Client: The target is the transcriptional regulator MraZ from an Armatimonadota bacterium.

Target sequence: MFIGEYEHSLDDKGRIVLPIKFRYSLGEKFYITKGLHGCLFIFPEPEWTKFNQSLSEQPVVNLDATRLQRFFSASAFEVTTDSQNRLAIPAVLRKYAKIEDQAVVVGAANRVEVWNPELWEAVNSDISPEEIAASAQALGLSGSNGAPVV

Starting minibinder sequence: NEVAIMTRVSIGEAKETVPRIREMVANGDPDLLEGIKAFIRYVKAQMVFARKAIAEAKKEKNPELRAELISLLKELFGLLFEQYQILKKANQ

The two are predicted to dock like this:
Amino acid sequence: MFIGEYEHSLDDKGRIVLPIKFRYSLGEKFYITKGLHGCLFIFPEPEWTKFNQSLSEQPVVNLDATRLQRFFSASAFEVTTDSQNRLAIPAVLRKYAKIEDQAVVVGAANRVEVWNPELWEAVNSDISPEEIAASAQALGLSGSNGAPVV
Amino acid sequence: NEVAIMTRVSIGEAKETVPRIREMVANGDPDLLEGIKAFIRYVKAQMVFARKAIAEAKKEKNPELRAELISLLKELFGLLFEQYQILKKANQ
Repeated sequence: MFIGEYEHSLDDKGRIVLPIKFRYSLGEKFYITKGLHGCLFIFPEPEWTKFNQSLSEQPVVNLDATRLQRFFSASAFEVTTDSQNRLAIPAVLRKYAKIEDQAVVVGAANRVEVWNPELWEAVNSDISPEEIAASAQALGLSGSNGAPVV
Repeated sequence: NEVAIMTRVSIGEAKETVPRIREMVANGDPDLLEGIKAFIRYVKAQMVFARKAIAEAKKEKNPELRAELISLLKELFGLLFEQYQILKKANQ
């Protein structure tokens, strides 16, 4: 399980230090690929396998599921960290995600995500407690006794 | 449709995380609060993407996709509500 949010600089070779908590869960070999919404996805090998199986197991075969499988597989790199726990992010992926001198490394449960810092801030500023409550009301989800106001 | 597929996959992955968080509560795991907060943040991000996709489905006049996305957003709210209940109990 990956948790937390860490902002780090990249060096002139496009390397970023990974959080130590994430290294133990990633293992020696892991995969980096294009993510949705302009981020990067990083998967441990078992989670990469499960993720691809989940896409292929869609109840109805459709063009969107096949397109997603090709999107992730075509852009995937098998990677490892160096002796200083740094990951060299492939240049094509840095261009896709608009990652230059800084990135946010985000724990996303079963994967790690790497974001442009401004894009990540924009995503997190889009939901306030007031907007969560408004969305809950619009969906017909009333608050319950003892629950947070959402 | 790509957001809907990814949202469904992400919900499945998030549901696998729930037993791990319950185990942390049962064992008194010192990382419990950080784990719950990280999961809440992750679910909130998925809700942002779903809400934006709902608006786009409305603009494209695709009521079937919009209804599917609204259903998925309700599932995300359910996951969020469960995590807040765990967090509230952990602070007692």

Consultant: All structures and binding changes here are computed from modelled interfaces, not measured.

Client: How does G12Q, in the binder's first helix, compare with the start?

Consultant: It is computed to be neutral. Neither Gly12 nor glutamine keeps a steady hold on the target, so the larger side chain appears to add nothing. The starting design remains the reference.

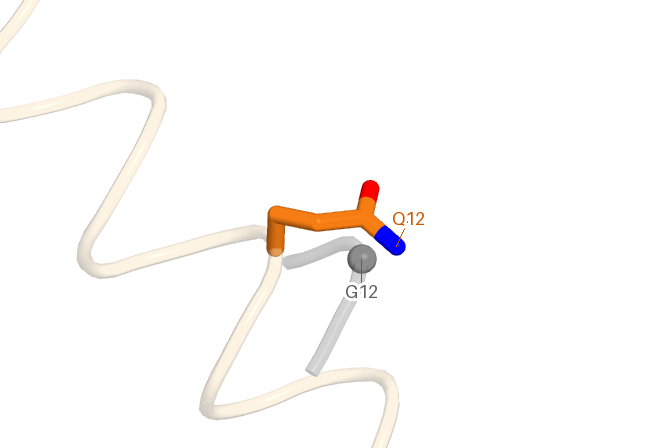
G12Q has no target residue near enough to draw; close-ups show the old side chain in gray, the new one in orange and target residues in blue. Here and below, any dashes link polar atoms that lie close in one sampled model; only those that persist from model to model count as bonds in the text.

Client: What about E13G together with Y42I?

Consultant: This candidate underperforms in silico and is dropped. In the reference, Glu13 lies against the target's Asn110 and forms a salt bridge with Arg111, while Tyr42, in the second helix, rests on the target's Ala108. The candidate has no reliable placement on the target. Losing either the charge or the aromatic ring could be responsible.

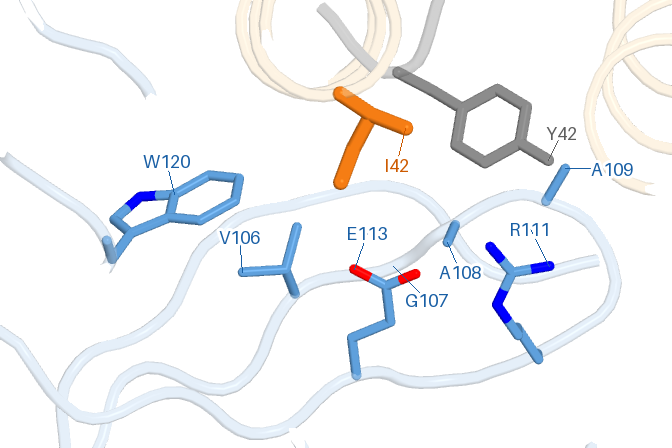
Y42I with target residues including Ala108, Arg111 and Glu113.

Client: And E34D with K52R, both in the second helix?

Consultant: The pair is computed to be favorable and becomes the reference. Binder Glu34 only grazes the target's Tyr6 and Lys21, and aspartate makes no lasting contact. Lys52 hardly reaches the target's Asp126, whereas arginine forms a salt bridge with it, perhaps thanks to its longer reach and broad charged tip. That is a plausible source of the gain, though neither replacement is tested alone.

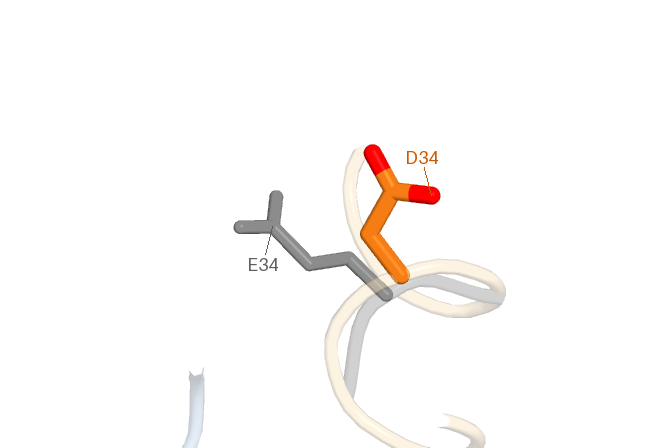
E34D, with the old binder laid onto the new pose and no target residue close enough to draw.

Client: How do I5M and F81W fare together?

Consultant: They are expected to hurt, so the reference stands. In the first helix, Met5 keeps the contacts of Ile5 with the target's Asp64, Ala65 and Leu68, and adds Gln58. In the third, Trp81 meets the target's Pro148 instead of Ala136 and Leu141, which binder Phe77 picks up. Binder Asn1 also loses the target's Asp64, and binder Met6 loses Phe41. The new side chains may disturb neighboring packing, but their effects cannot be separated.

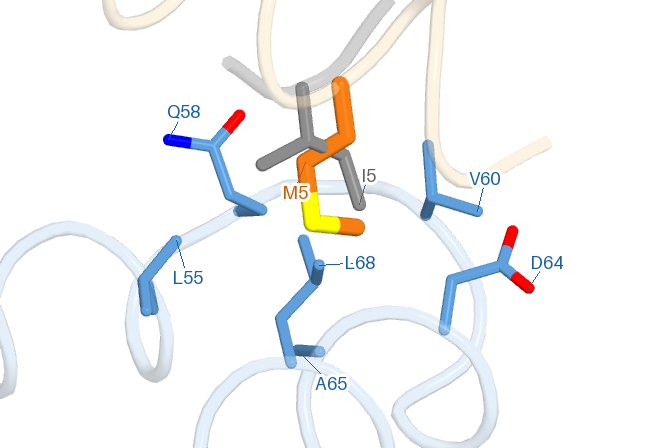
I5M with target residues including Gln58, Asp64, Ala65 and Leu68.

Client: What does T17R do?

Consultant: It underperforms by a wide margin in silico and is discarded. Thr17, in the first helix, sits against the target's Met1; with arginine, the binding arrangement becomes uncertain. A long, charged side chain probably fits poorly where a compact one meets a hydrophobic neighbor.

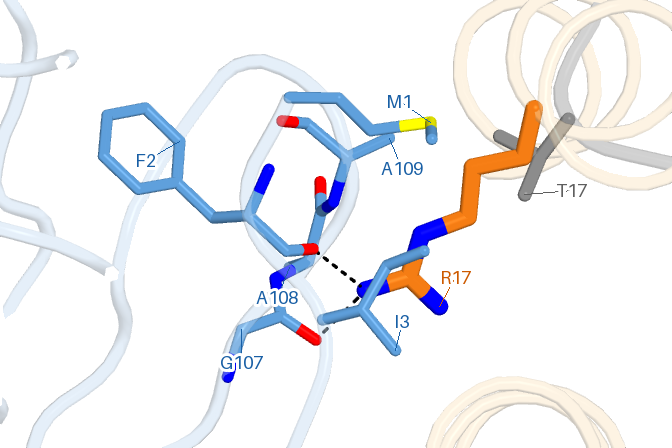
T17R with target residues including Met1, Ile3 and Ala109.

Client: What happens with R52H?

Consultant: It is computed to be strongly unfavorable, so arginine stays. Arg52 pairs with the target's Asp126, and the histidine candidate yields no dependable complex. Histidine is shorter and mostly uncharged at neutral pH, which suggests that this position needs both reach and positive charge.

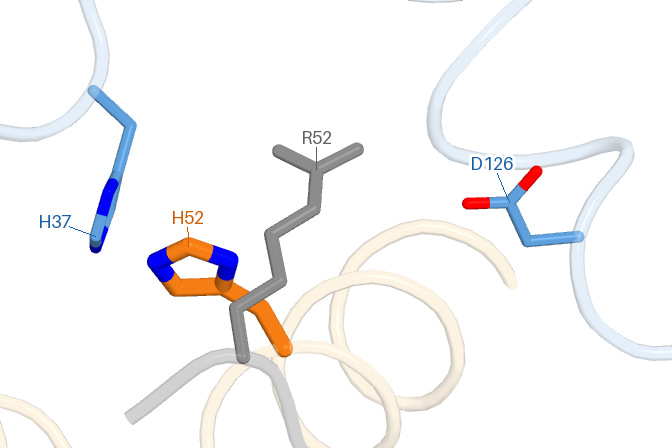
R52H, laid onto the earlier design's pose, with the target's His37 and Asp126.

Client: How about V48I?

Consultant: That replacement is expected to hurt and is not kept. Val48, in the second helix, nestles among the target's Val123, Asp126 and Ile127. With isoleucine, the model cannot place the binder with confidence. The site may be too snug for even one more carbon.

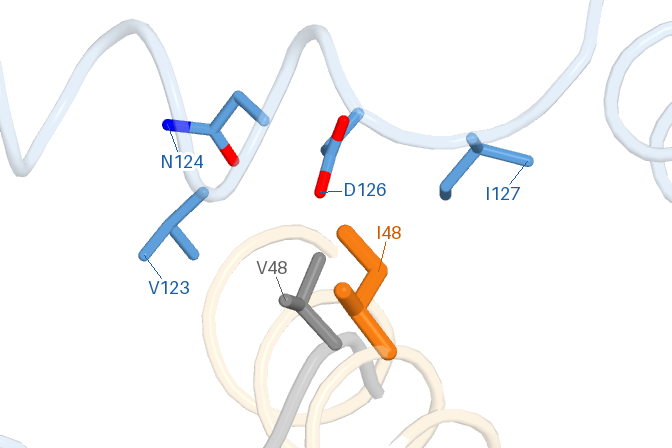
V48I with the target's Val123, Asn124, Asp126 and Ile127.

Client: And A38N?

Consultant: The candidate underperforms in silico, leaving the reference unchanged. Ala38, also in the second helix, lies against the target's Gly4 and Glu5, while asparagine gives no trustworthy arrangement. Such a close approach to a glycine probably leaves little room for a larger, polar group.

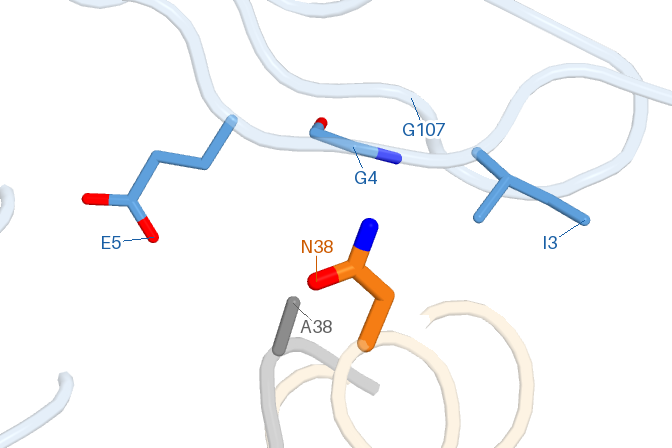
A38N with the target's Ile3, Gly4, Glu5 and Gly107.

Client: What comes of F81M?

Consultant: It outperforms the reference in silico and takes its place. Phe81 touches the target's Ala136 and Leu141, yet methionine has no persistent partner in this model. Elsewhere, binder Glu2 regains a salt bridge with the target's Arg67, and binder Phe77 loses the target's Ser135. A flexible chain might be easier to accommodate than a ring, but the local contacts do not explain the gain.

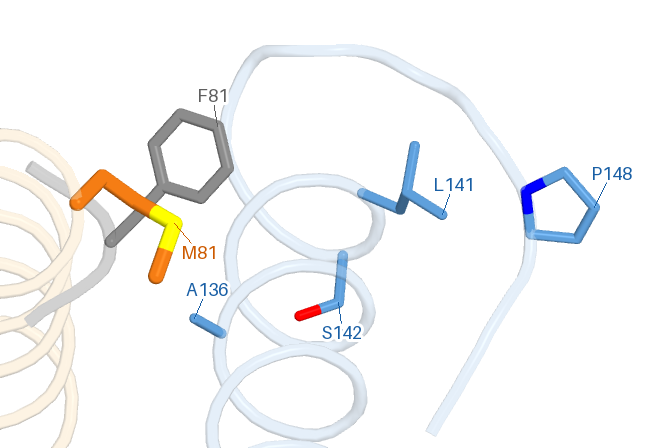
F81M with the target's Ala136, Leu141, Ser142 and Pro148.

Client: How does E13D compare?

Consultant: It is expected to help and is carried forward. Glu13 contacts the target's Asn110 and bridges to Arg111. Asp13 stays against Asn110 and adds a hydrogen bond to it, though the salt bridge is absent in this model. The shorter side chain seems to position its carboxylate better for that asparagine.

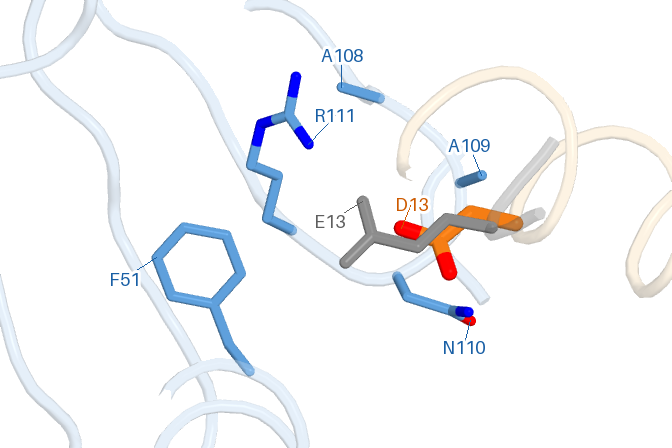
E13D with target residues including Asn110 and Arg111.

Client: What about N1D combined with R41F?

Consultant: Together they are computed to be highly unfavorable, and neither is kept. At the binder's tip, Asn1 has a backbone hydrogen bond with the target's Asp64; aspartate instead pairs with Arg67. In the second helix, Arg41 forms salt bridges with the target's Glu5 and Glu121 and touches Asn124. Phenylalanine meets Trp120 and Asn124 but cannot pair with the acids. The binder shifts, and its first helix loses contacts. Removing the positive charge is a likely cause, although N1D may contribute.

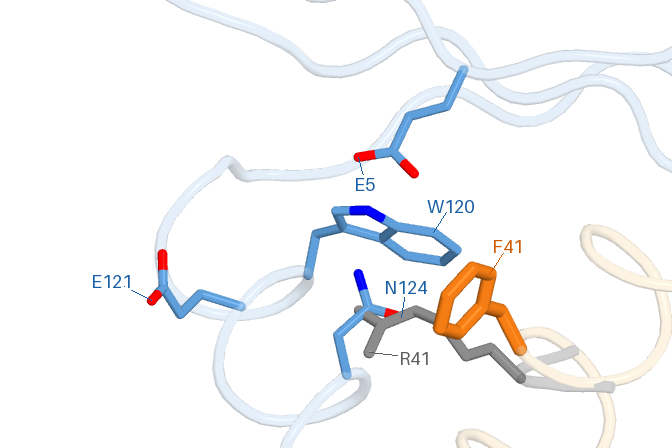
R41F with the target's Glu5, Trp120, Glu121 and Asn124.

Client: And A38S with F49Y?

Consultant: This candidate is expected to hurt a great deal and is set aside. Ser38 keeps alanine's contact with the target's Gly4 and adds a hydrogen bond to its backbone. Phe49, in the second helix, fits against the target's His37, Trp115 and Val123, but tyrosine loses Trp115. Each replacement adds a hydroxyl where space may be tight, and either could account for the decline.

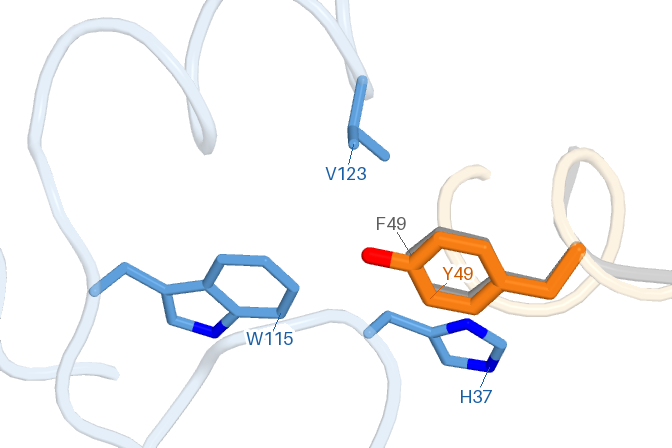
F49Y with the target's His37, Trp115 and Val123.

Client: How do N1S and V18T perform?

Consultant: They outperform the reference in silico, and both are adopted. Ser1 only brushes the target's Asp64, giving up the backbone hydrogen bond of Asn1. Position 18, in the first helix, has no stable target contact as valine or threonine. Farther away, binder Phe39 gains the target's Ile3 and Ala109, and Phe77 gains Ile132, while binder Asp31 loses the target's Lys21. Any benefit looks indirect and cannot be assigned to one replacement.

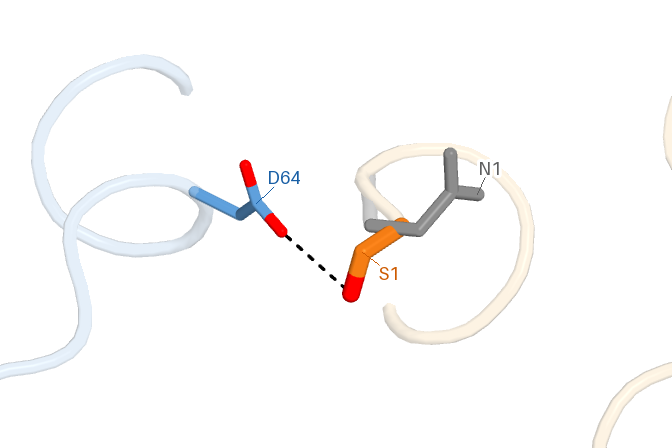
N1S with the target's Asp64.

Client: What about D13E with F39R?

Consultant: The combination is computed to be unfavorable, so the reference holds. Asp13 now has both the hydrogen bond to the target's Asn110 and a salt bridge with Arg111; glutamate keeps the bridge but loses the hydrogen bond. In the second helix, Arg39 retains phenylalanine's contact with the target's Ile3 but not Ala109. The earlier advantage of aspartate makes D13E a suspect, though this pair alone cannot settle it.

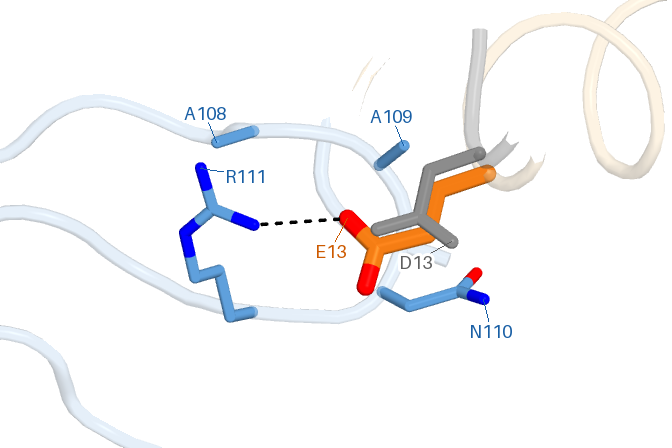
D13E with the target's Ala108, Ala109, Asn110 and Arg111.

Client: Does G12Q behave differently on the current reference?

Consultant: No, it again performs about the same in silico and is left out. Neither glycine nor glutamine engages the target consistently at binder position 12.

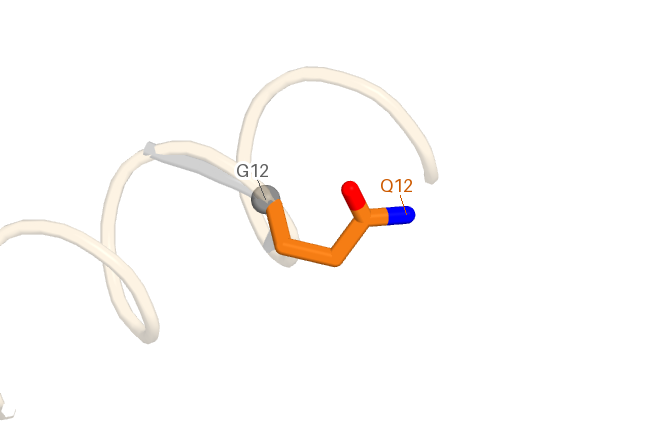
G12Q, with no target residue near enough to draw.

Client: And F39R by itself?

Consultant: It is expected to make little difference, so phenylalanine stays. Arg39 again touches the target's Ile3 and loses Ala109. Elsewhere, changes may offset each other: binder Tyr42 gains a hydrogen bond to the target's Glu113, while binder Asp13 loses its bridge to Arg111. With F39R neutral alone, D13E is the likelier cause of the earlier pair's setback.

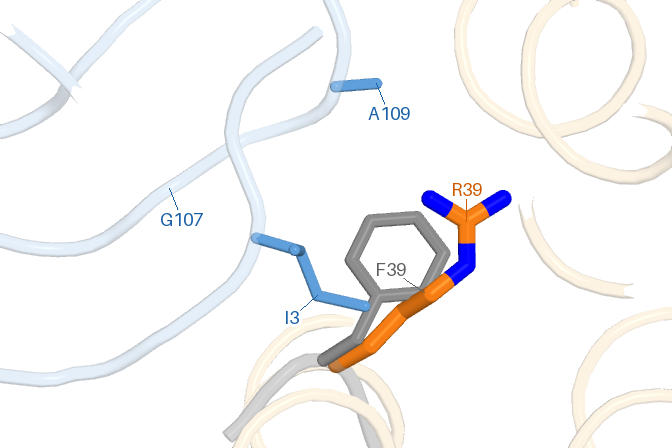
F39R with the target's Ile3, Gly107 and Ala109.

Client: Which design is best overall?

Consultant: The one carrying N1S, E13D, V18T, E34D, K52R and F81M. It far outperforms the start in silico, and its interface is predicted with confidence.

Final sequence: SEVAIMTRVSIGDAKETTPRIREMVANGDPDLLDGIKAFIRYVKAQMVFARRAIAEAKKEKNPELRAELISLLKELFGLLMEQYQILKKANQ

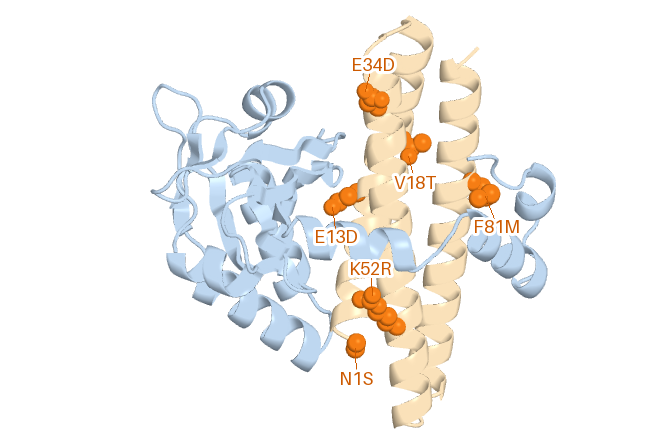
The whole final complex, with the target in pale blue, the binder in pale orange and side chains that differ from the start as orange spheres.

Client: What does this target want from a binder?

Consultant: The predictions favor hydrophobic contacts from all three helices, supported by well-placed charges. In the first helix, Ile5, Met6 and Val9 cover the target's patch around Phe51 and Leu68. In the second, Val48 meets the target's Val123 and Ile127, and Phe49 meets His37 and Trp115. In the third, Phe77 lies against the target's Ile132, Ala136 and Leu141, with methionine preferred over phenylalanine at binder position 81.

For polar contacts, the models favor a short acid at position 13 for the target's Asn110 and Arg111, and arginine at 52 for its Asp126. Arg41, facing the target's Glu5 and Glu121, also looks worth keeping, though it is only replaced as part of a pair.

They favor keeping Thr17, Ala38 and Val48 compact, avoiding arginine, asparagine and isoleucine respectively, and avoiding histidine at 52. Replacing Tyr42 or Phe49 deserves caution, again on paired evidence only. Glutamine at 12 and arginine at 39 appear tolerated but bring no predicted gain.